Fitting an antibody to the helices of a bAvd-like protein

A helical surface that mixes exposed hydrocarbon with charged groups poses a chemical problem: a binder must cover the greasy parts without burying charges that lack partners. Here that surface belonged to a bAvd-like domain-containing protein from the Parcubacteria group, and the binder was an antibody Fv. All structures and binding effects below were computed by a structure prediction model, and none was measured in a laboratory.

Target sequence: MINDPNKLSGQFSIDIPIFKKTYDFMREFYIFELDFPKKDRYTLGQRCEFYIVDILEGIMMAAQTEKSRKLQILEGVSNKLDLLKVFIRLSADLKILSDKRYVVCQNHLQEIGRMLGGWIRSVRE

Starting design: VH: EVQLVQSGAEVKKPGESLKISCKGSGYDFTRRKLGWVRQMPGKGLEWMGLILPSWNFIEYSPSFQGQVTISADKSITTAYLQWSSLKASDTAMYYCARIGLLFHPGLDSWGQGTLVTVSS VL: DIVMTQTPLSSPVTLGQPASISCRSSQSLDDFEMFTTLSWLQQRPGQPPRLLIYEASKRYSGVPDRFSGSGAGTDFTLKISRVEAEDVGVYYCMQGVGYPYTFGGGTKVEIK

Structure prediction before any mutation:
């Protein structure tokens, strides 16, 4: 059977870019955490790390499971992304993240959210 | 130190129920996937399924779907493997194992095993 | 399901000599174009399995350097450079790319 590049691309392309984008965000957030006050790094920072890792794990599970079961996992990812956005906003409100770094985080999270929304729609079809 | 401690050996008769346990310690139990592996006497390893407690996510291998129940109690960091009605063919060693994170997807910690013997 | 085929089924080896174990998968084990999700496990007689190699080639903590893994895509090899008496047991490959996870059939390494 000759591969249909468009079809194969459509089946797997969403999970690869969202994983790479979320991984890049995690790396950048760890760098930003170096400038958190010590007490905030081990409380608020660690909480954010938990949610980022949960999101990466959920993306991996969704990629590894059949289409009919992906939706429950992806909705879980969406909930964790929403919570992460809350903690990133709190970090900025408390002046732990600079306004510039908050904008960087928000841009990452919005792009991840758009990718996730697309994936959820794809699975519901 | 990461430890997975399983419940002791069981001798059962066909038709009886059984619930065996795997208690995890030394890590965040609810945030890591934990798998169950069967090894029939003299045979290789067979994947049964996994649980990720923080997600309420359970995956079953097709061979075991409907044959066993995988569950966990987060408050005591314990996973369970359960049969409602044992068969003689369920005689095997059962292992729990922790699944590696993103970059290390191996089974990086193993329980000591629970031998289940089902005979008349 | 991804089928994992191991060869040989049995590998009798003279002490101090090398052993080589092959594992072939029915589809690529490259995950997200970033990882190769193939593991090697060792099961000594009467013991639970233990992790030797992850990501096809990385030794797990505490694993001697006489164990090495290689391969990509669908073809993988575990090598023991100089077999010692403690290396007797059954070796399994395992894929973690897709559910259900699957094991190879196992290779028994024994001293002849």
């Amino acid at each position: 059977m000759i591969n249909d590049p468009n079809k194969l691309s459509g089946q797997f392309s969403i999970d690869i870019p969202i994983f790479k984008k979320t991984y890049d965000f995690m790396r950048e957030f760890y760098i930003f955490e170096l400038d958190f006050p010590k007490k905030d790094r081990y409380t608020l920072g660690q909480r954010c790390e938990f949610y980022i890792v949960d999101i990466l794990e959920g993306i991996m599970m969704a990629a590894q499971t059949e289409k009919s079961r992906k939706l429950q996992i992806l909705e879980g990812v969406s909930n964790k992304l929403d919570l992460l956005k809350v903690f990133i906003r709190l970090s900025a409100d408390l002046k732990i993240l600079s306004d510039k770094r908050y904008v960087v985080c928000q841009n990452h999270l919005q792009e991840i959210g758009r990718m996730l929304g697309g994936w959820i729609r794809s699975v519901r079809e | 130190e990461v430890q997975l401690v399983q419940s002791g050996a069981e001798v059962k008769k066909p038709g009886e129920s059984l619930k065996i346990s795997c208690k995890g310690s030394g890590y965040d139990f609810t945030r890591r996937k934990l798998g169950w592996v069967r090894q029939m006497p003299g045979k290789g390893l067979e994947w049964m399924g996994l649980i990720l407690p923080s997600w309420n996510f359970i995956e079953y291998s097709p061979s075991f779907q409907g044959q066993v129940t995988i569950s966990a109690d987060k408050s005591i960091t314990t996973a369970y493997l359960q049969w409602s009605s044992l068969k003689a063919s369920d005689t095997a060693m059962y292992y729990c194992a922790r699944i590696g994170l993103l970059f290390h997807p191996g089974l990086d910690s193993w329980g000591q095993g629970t031998l289940v013997t089902v005979s008349s | 399901d991804i089928v994992m085929t191991q060869t040989p089924l049995s590998s009798p080896v003279t002490l101090g000599q090398p052993a080589s174990i092959s594992c072939r998968s029915s589809q690529s084990l490259d995950d997200f174009e970033m990882f190769t999700t193939l593991s090697w496990l060792q099961q000594r007689p009467g013991q639970p399995p233990r992790l030797l190699i992850y990501e096809a080639s990385k030794r797990y903590s505490g694993v001697p350097d006489r164990f090495s893994g290689s391969g990509a895509g669908t073809d993988f090899t575990l090598k023991i450079s100089r077999v010692e008496a403690e290396d007797v047991g059954v070796y399994y490959c395992m894929q973690g790319v897709g559910y259900p996870y699957t094991f190879g059939g196992g290779t028994k390494v024994e001293i002849k």

The prefixes H: and L: mark the antibody's heavy and light chains, and target residues carry no prefix. Numbering runs sequentially along each chain.

Variant 1. Changing K to R at position H:33, L to G at H:102 and Y to T at L:99 in the starting design was predicted to be harmful. H:K33 had formed a salt bridge with E57, H:L102 had rested against F19, L56 and M60, and L:Y99 had leaned on Q64. No reliable pose emerged, though glycine plausibly left the hydrophobic patch uncovered.

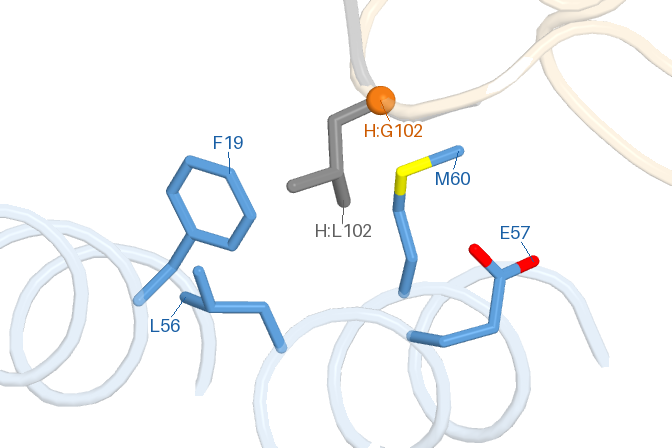
L to G at H:102, overlaid on the earlier pose, with the old side chain gray, the new residue orange, and target F19, L56, E57 and M60 blue. Each close-up shows one of several predicted models, with close polar atoms joined by dashes; only those that persist from model to model count as bonds in the text.

Variant 2. Together, F to L at position H:103 and M to Y at L:34 were predicted to diminish binding relative to the start. Both original residues had touched Y23, with the flexible methionine also reaching F19 and K20. A rigid tyrosine may have fitted less easily, but the new geometry was uncertain.

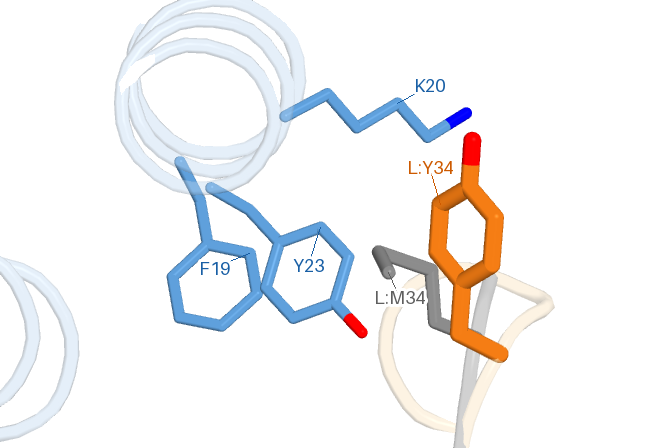
M to Y at L:34, overlaid on the earlier pose beside F19, K20 and Y23.

Variant 3. W to N at position H:55 with G to N at L:98 was predicted to destabilize the complex. H:W55 had spanned G58, M61, I73, G76, V77 and K80, whereas L:G98 had only grazed Q64. Helical glycines leave room for a broad ring, which asparagine probably could not replace, although no dependable pose confirmed this.

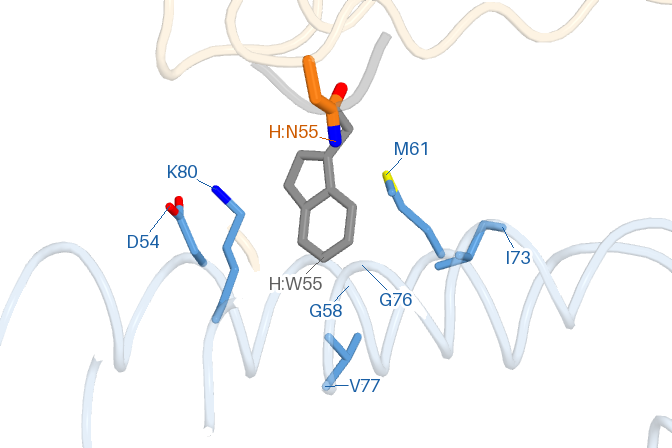
W to N at H:55, overlaid on the earlier pose near G58, M61, I73 and G76.

Variant 4. The pairing of R to K at position H:31 and Y to L at L:99 was predicted to be harmful. The arginine had paired with D54, and the tyrosine had lain against Q64. Lysine kept the charge, and without a trustworthy pose the loss remained unexplained.

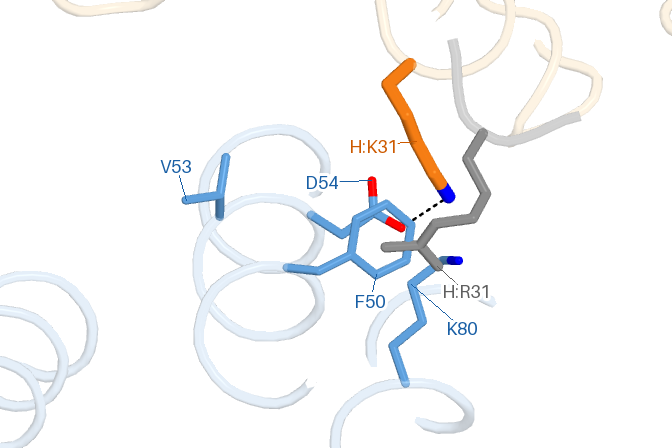
R to K at H:31, with F50, V53, D54 and K80.

Variant 5. Changing F to I at position L:35 and Y to A at L:101 was predicted to diminish binding. L:F35 had contacted F19, and L:Y101 had hydrogen-bonded to Q64. The variant could not be placed reliably, but it lacked both rings and the tyrosine hydroxyl.

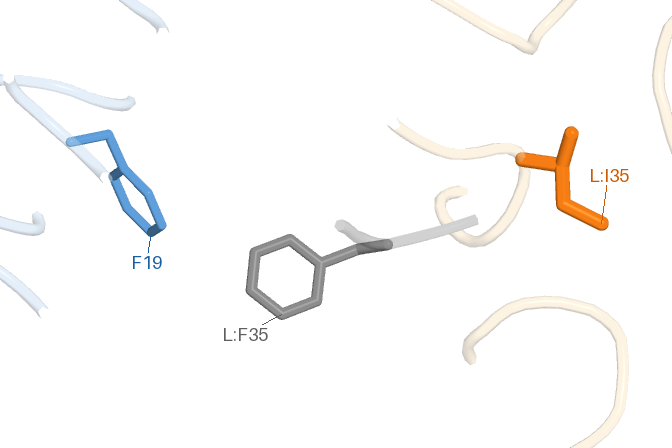
F to I at L:35, overlaid on the earlier pose beside F19.

Variant 6. F to Y at position L:32 plus E to D at L:33 was predicted to destabilize the complex. L:F32 had nestled among D15, I16, F19, M60 and A63, while L:E33 had touched I16 and paired with K20. The new arrangement was unresolved, but burying a hydroxyl or shortening the acid could have been costly.

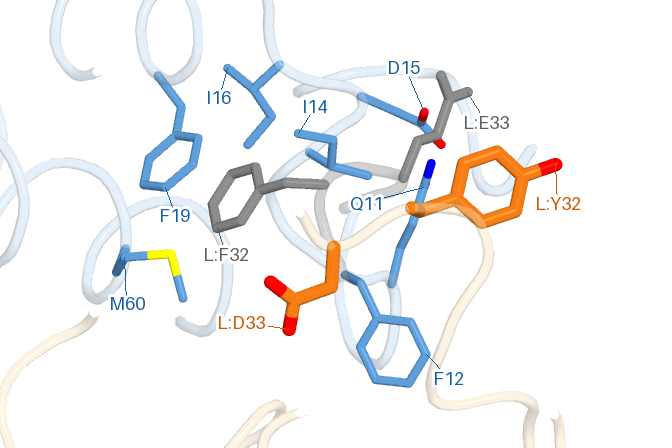
F to Y at L:32 and E to D at L:33, near D15, I16, F19 and M60.

Variant 7. Combining E to W at position H:59, L to A at H:102 and G to V at L:96 was predicted to be harmful. H:E59 had skimmed R69, H:L102 had covered the patch around L56, and the L:G96 backbone had bonded to Q64. No credible pose showed whether added bulk or lost hydrophobic cover mattered more.

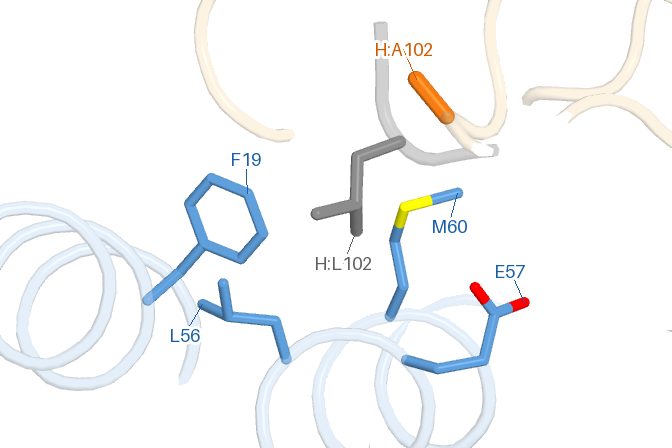
L to A at H:102, overlaid on the earlier pose near F19, L56 and M60.

Variant 8. With S to R at position H:54 and F to D at H:103, predicted binding diminished. The serine had made no lasting contact, while the phenylalanine had met Y23. Aspartate is costly to strip of water and perhaps suited that aromatic neighbor poorly, though its placement was uncertain.

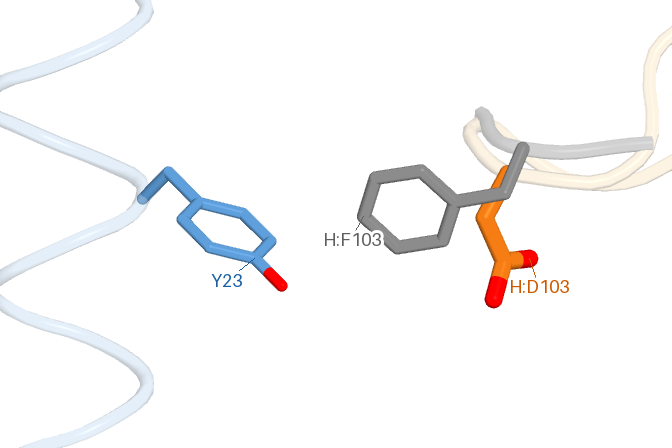
F to D at H:103, overlaid on the earlier pose beside Y23.

Variant 9. F to Y at position L:32, now with Y to R at L:99, was predicted to destabilize the complex. The original rings had lain by M60 and Q64, respectively, and their replacements could not be located reliably. This second loss with L:Y32 suggested an unwelcome hydroxyl without isolating it.

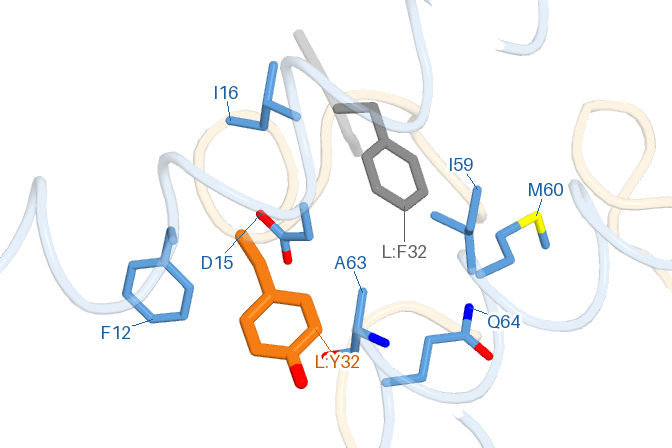
F to Y at L:32, overlaid on the earlier pose near I16, I59, M60 and A63.

Variant 10. Changing I to L at position H:58, F to M at L:32 and F to L at L:35 was predicted to be harmful, leaving the start as the best design so far. H:I58 had bonded to R69 through its backbone, as leucine also could. Losing two rings beside F19 seemed the likelier cause, although no firm pose supported this.

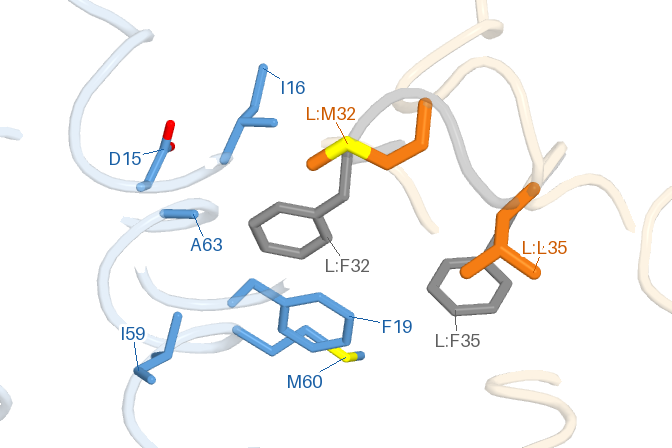
F to M at L:32 and F to L at L:35, overlaid on the earlier pose near I16, F19 and M60.

Variant 11. L to F at position H:101 with G to K at L:98 was predicted to boost binding greatly, and both were carried forward. Where leucine had brushed E57, the larger ring settled against V53 and E57. L:K98 added a hydrogen bond to the A63 backbone where glycine had scarcely reached Q64, and L:Y101 gained packing against Q64. Either change, or both, could have supplied the benefit.

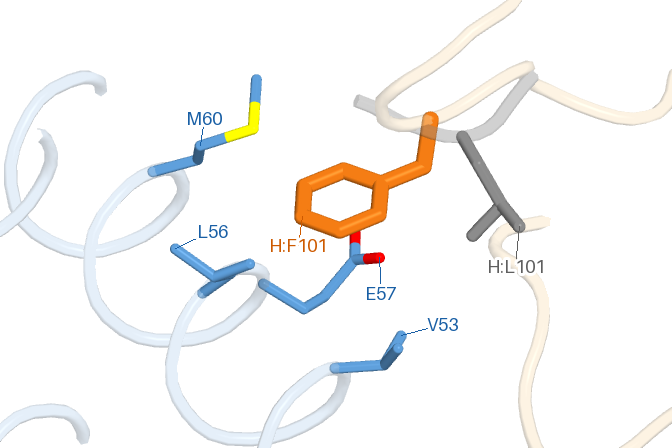
L to F at H:101, with V53, L56, E57 and M60.

Variant 12. R to S at position H:31 and E to D at H:59 were predicted to be harmless, about matching variant 11, and were not kept. Serine gave up arginine's salt bridge to D54, its packing against F50 and its bond to the F50 backbone. Possibly in compensation, H:D59 turned a faint contact with R69 into a salt bridge, and H:W55 hydrogen-bonded to D54.

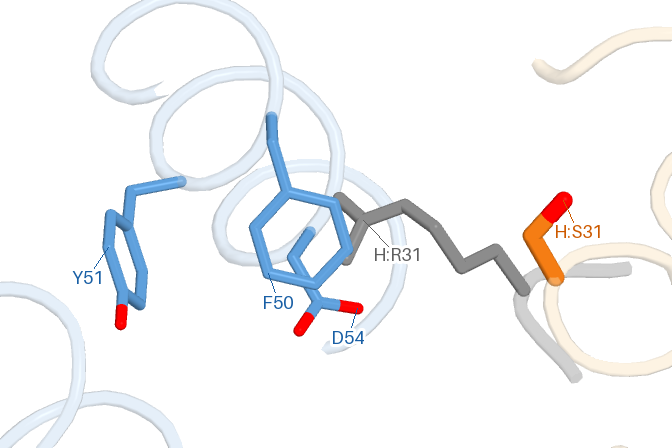
R to S at H:31, with F50, Y51 and D54.

Variant 13. Changing F to R at position H:101 and F to I at L:32 was predicted to diminish binding relative to variant 11. Arginine traded packing against V53 and E57 for a salt bridge with D54, and isoleucine met I14 instead of the pocket around F19 and M60. The pose shifted, and L:E33 and L:M34 lost their contacts with K20. The new charge pair apparently could not offset these losses.

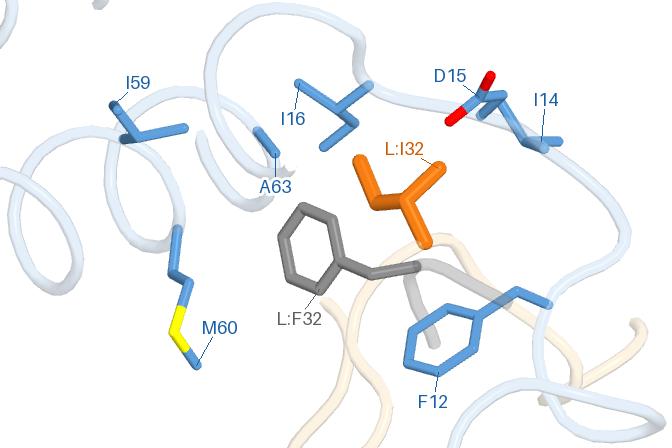
F to I at L:32, near I14, I16, M60 and A63.

Variant 14. L to S at position H:52 plus D to Q at L:31 was predicted to stabilize the complex, giving the best design so far. Serine largely gave up leucine's contact with M61, while glutamine just reached M60 and Q64, where aspartate had made no steady contact. H:W55 gained a hydrogen bond to E57, and H:R31 lost its bond to the F50 backbone. These exchanges did not clearly explain the gain.

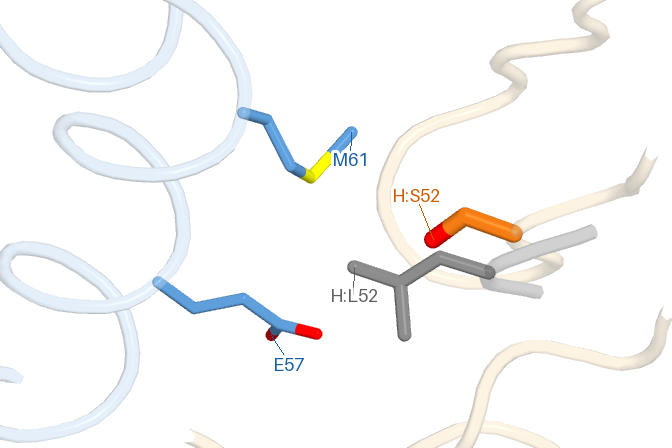
L to S at H:52, with E57 and M61.

Variant 15. Together, I to M at position H:58, E to P at L:33 and Y to F at L:99 were predicted to be harmful relative to variant 14. The backbone bonds from H:58 to R69 and L:99 to Q64 survived, but phenylalanine lacked tyrosine's additional bond to Q64. Proline lost the contacts with I16 and K20 and may have distorted its loop, since L:F32 withdrew from D15 and A63. H:F103 also left Y23.

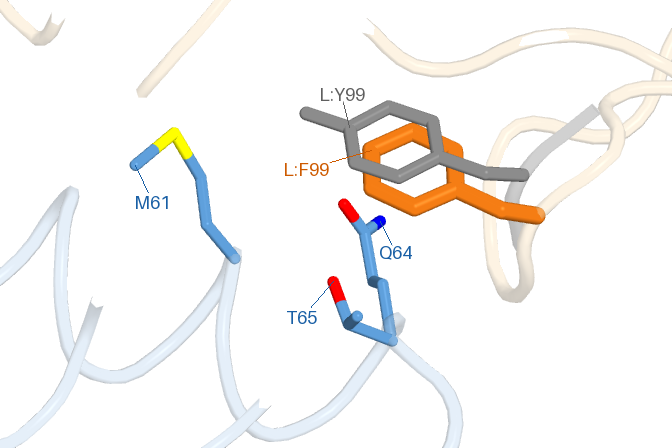
Y to F at L:99, with M61, Q64 and T65.

Variant 16. Adding R to Y at position H:31, D to V at L:30 and T to Q at L:37 to variant 14 was predicted to be helpful, and all were kept. Tyrosine only grazed D54, giving up arginine's salt bridge and F50 packing. Neither original light-chain residue had steadily touched the target; L:V30 still did not, and L:Q37 lightly met M60 and Q64. However, L:Q31 now lay against M60 and hydrogen-bonded to Q64, suggesting a better-seated loop, even as H:W55 lost its bond to E57 and L:Y99 lost one to Q64.

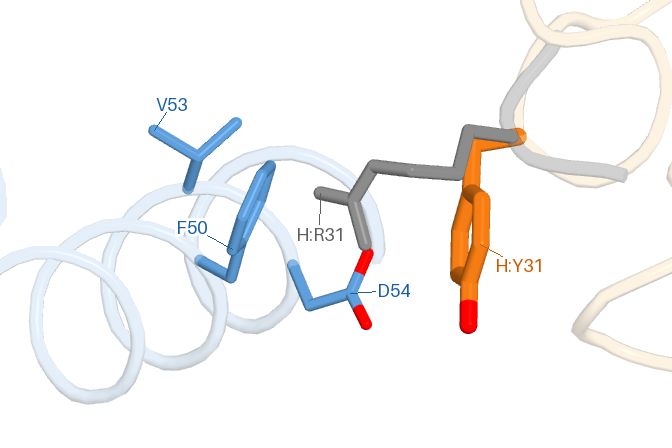
R to Y at H:31, with F50, V53 and D54.

Variant 16 was the best overall and was predicted to bind far better than the start. It carried H:Y31, H:S52, H:F101, L:V30, L:Q31, L:Q37 and L:K98.

Final design: VH: EVQLVQSGAEVKKPGESLKISCKGSGYDFTYRKLGWVRQMPGKGLEWMGLISPSWNFIEYSPSFQGQVTISADKSITTAYLQWSSLKASDTAMYYCARIGFLFHPGLDSWGQGTLVTVSS VL: DIVMTQTPLSSPVTLGQPASISCRSSQSLVQFEMFTQLSWLQQRPGQPPRLLIYEASKRYSGVPDRFSGSGAGTDFTLKISRVEAEDVGVYYCMQGVKYPYTFGGGTKVEIK

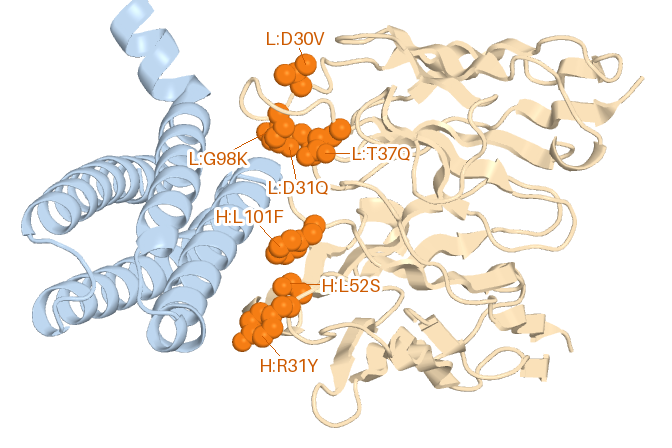
The final complex, with the target pale blue, the binder pale orange and side chains that differ from the start as orange spheres.

For this target, the predictions favored aromatic cover across the helices: H:W55 over G58 and G76, H:F57 beside M61 and I73, H:F101 against E57, and H:F103 near Y23 or, finally, M26. Around F19 and M60 they favored nonpolar L:F32, L:M34 and L:F35. Opposite charges joined H:K33 to E57 and L:E33 to K20, whereas a salt bridge to D54 appeared dispensable. Q64 drew hydrogen bonds from L:Q31, L:Y101 and the backbones of L:G96 and L:Y99, while L:K98 bonded to the A63 backbone and the H:I58 backbone held R69.

The predictions disfavored variants that replaced L:F32 or L:E33, removed the rings at H:55, H:103 or L:35, or shrank H:L102, although that leucine was not among the final main contacts. Because every variant combined changes, these preferences remained inferences about individual positions.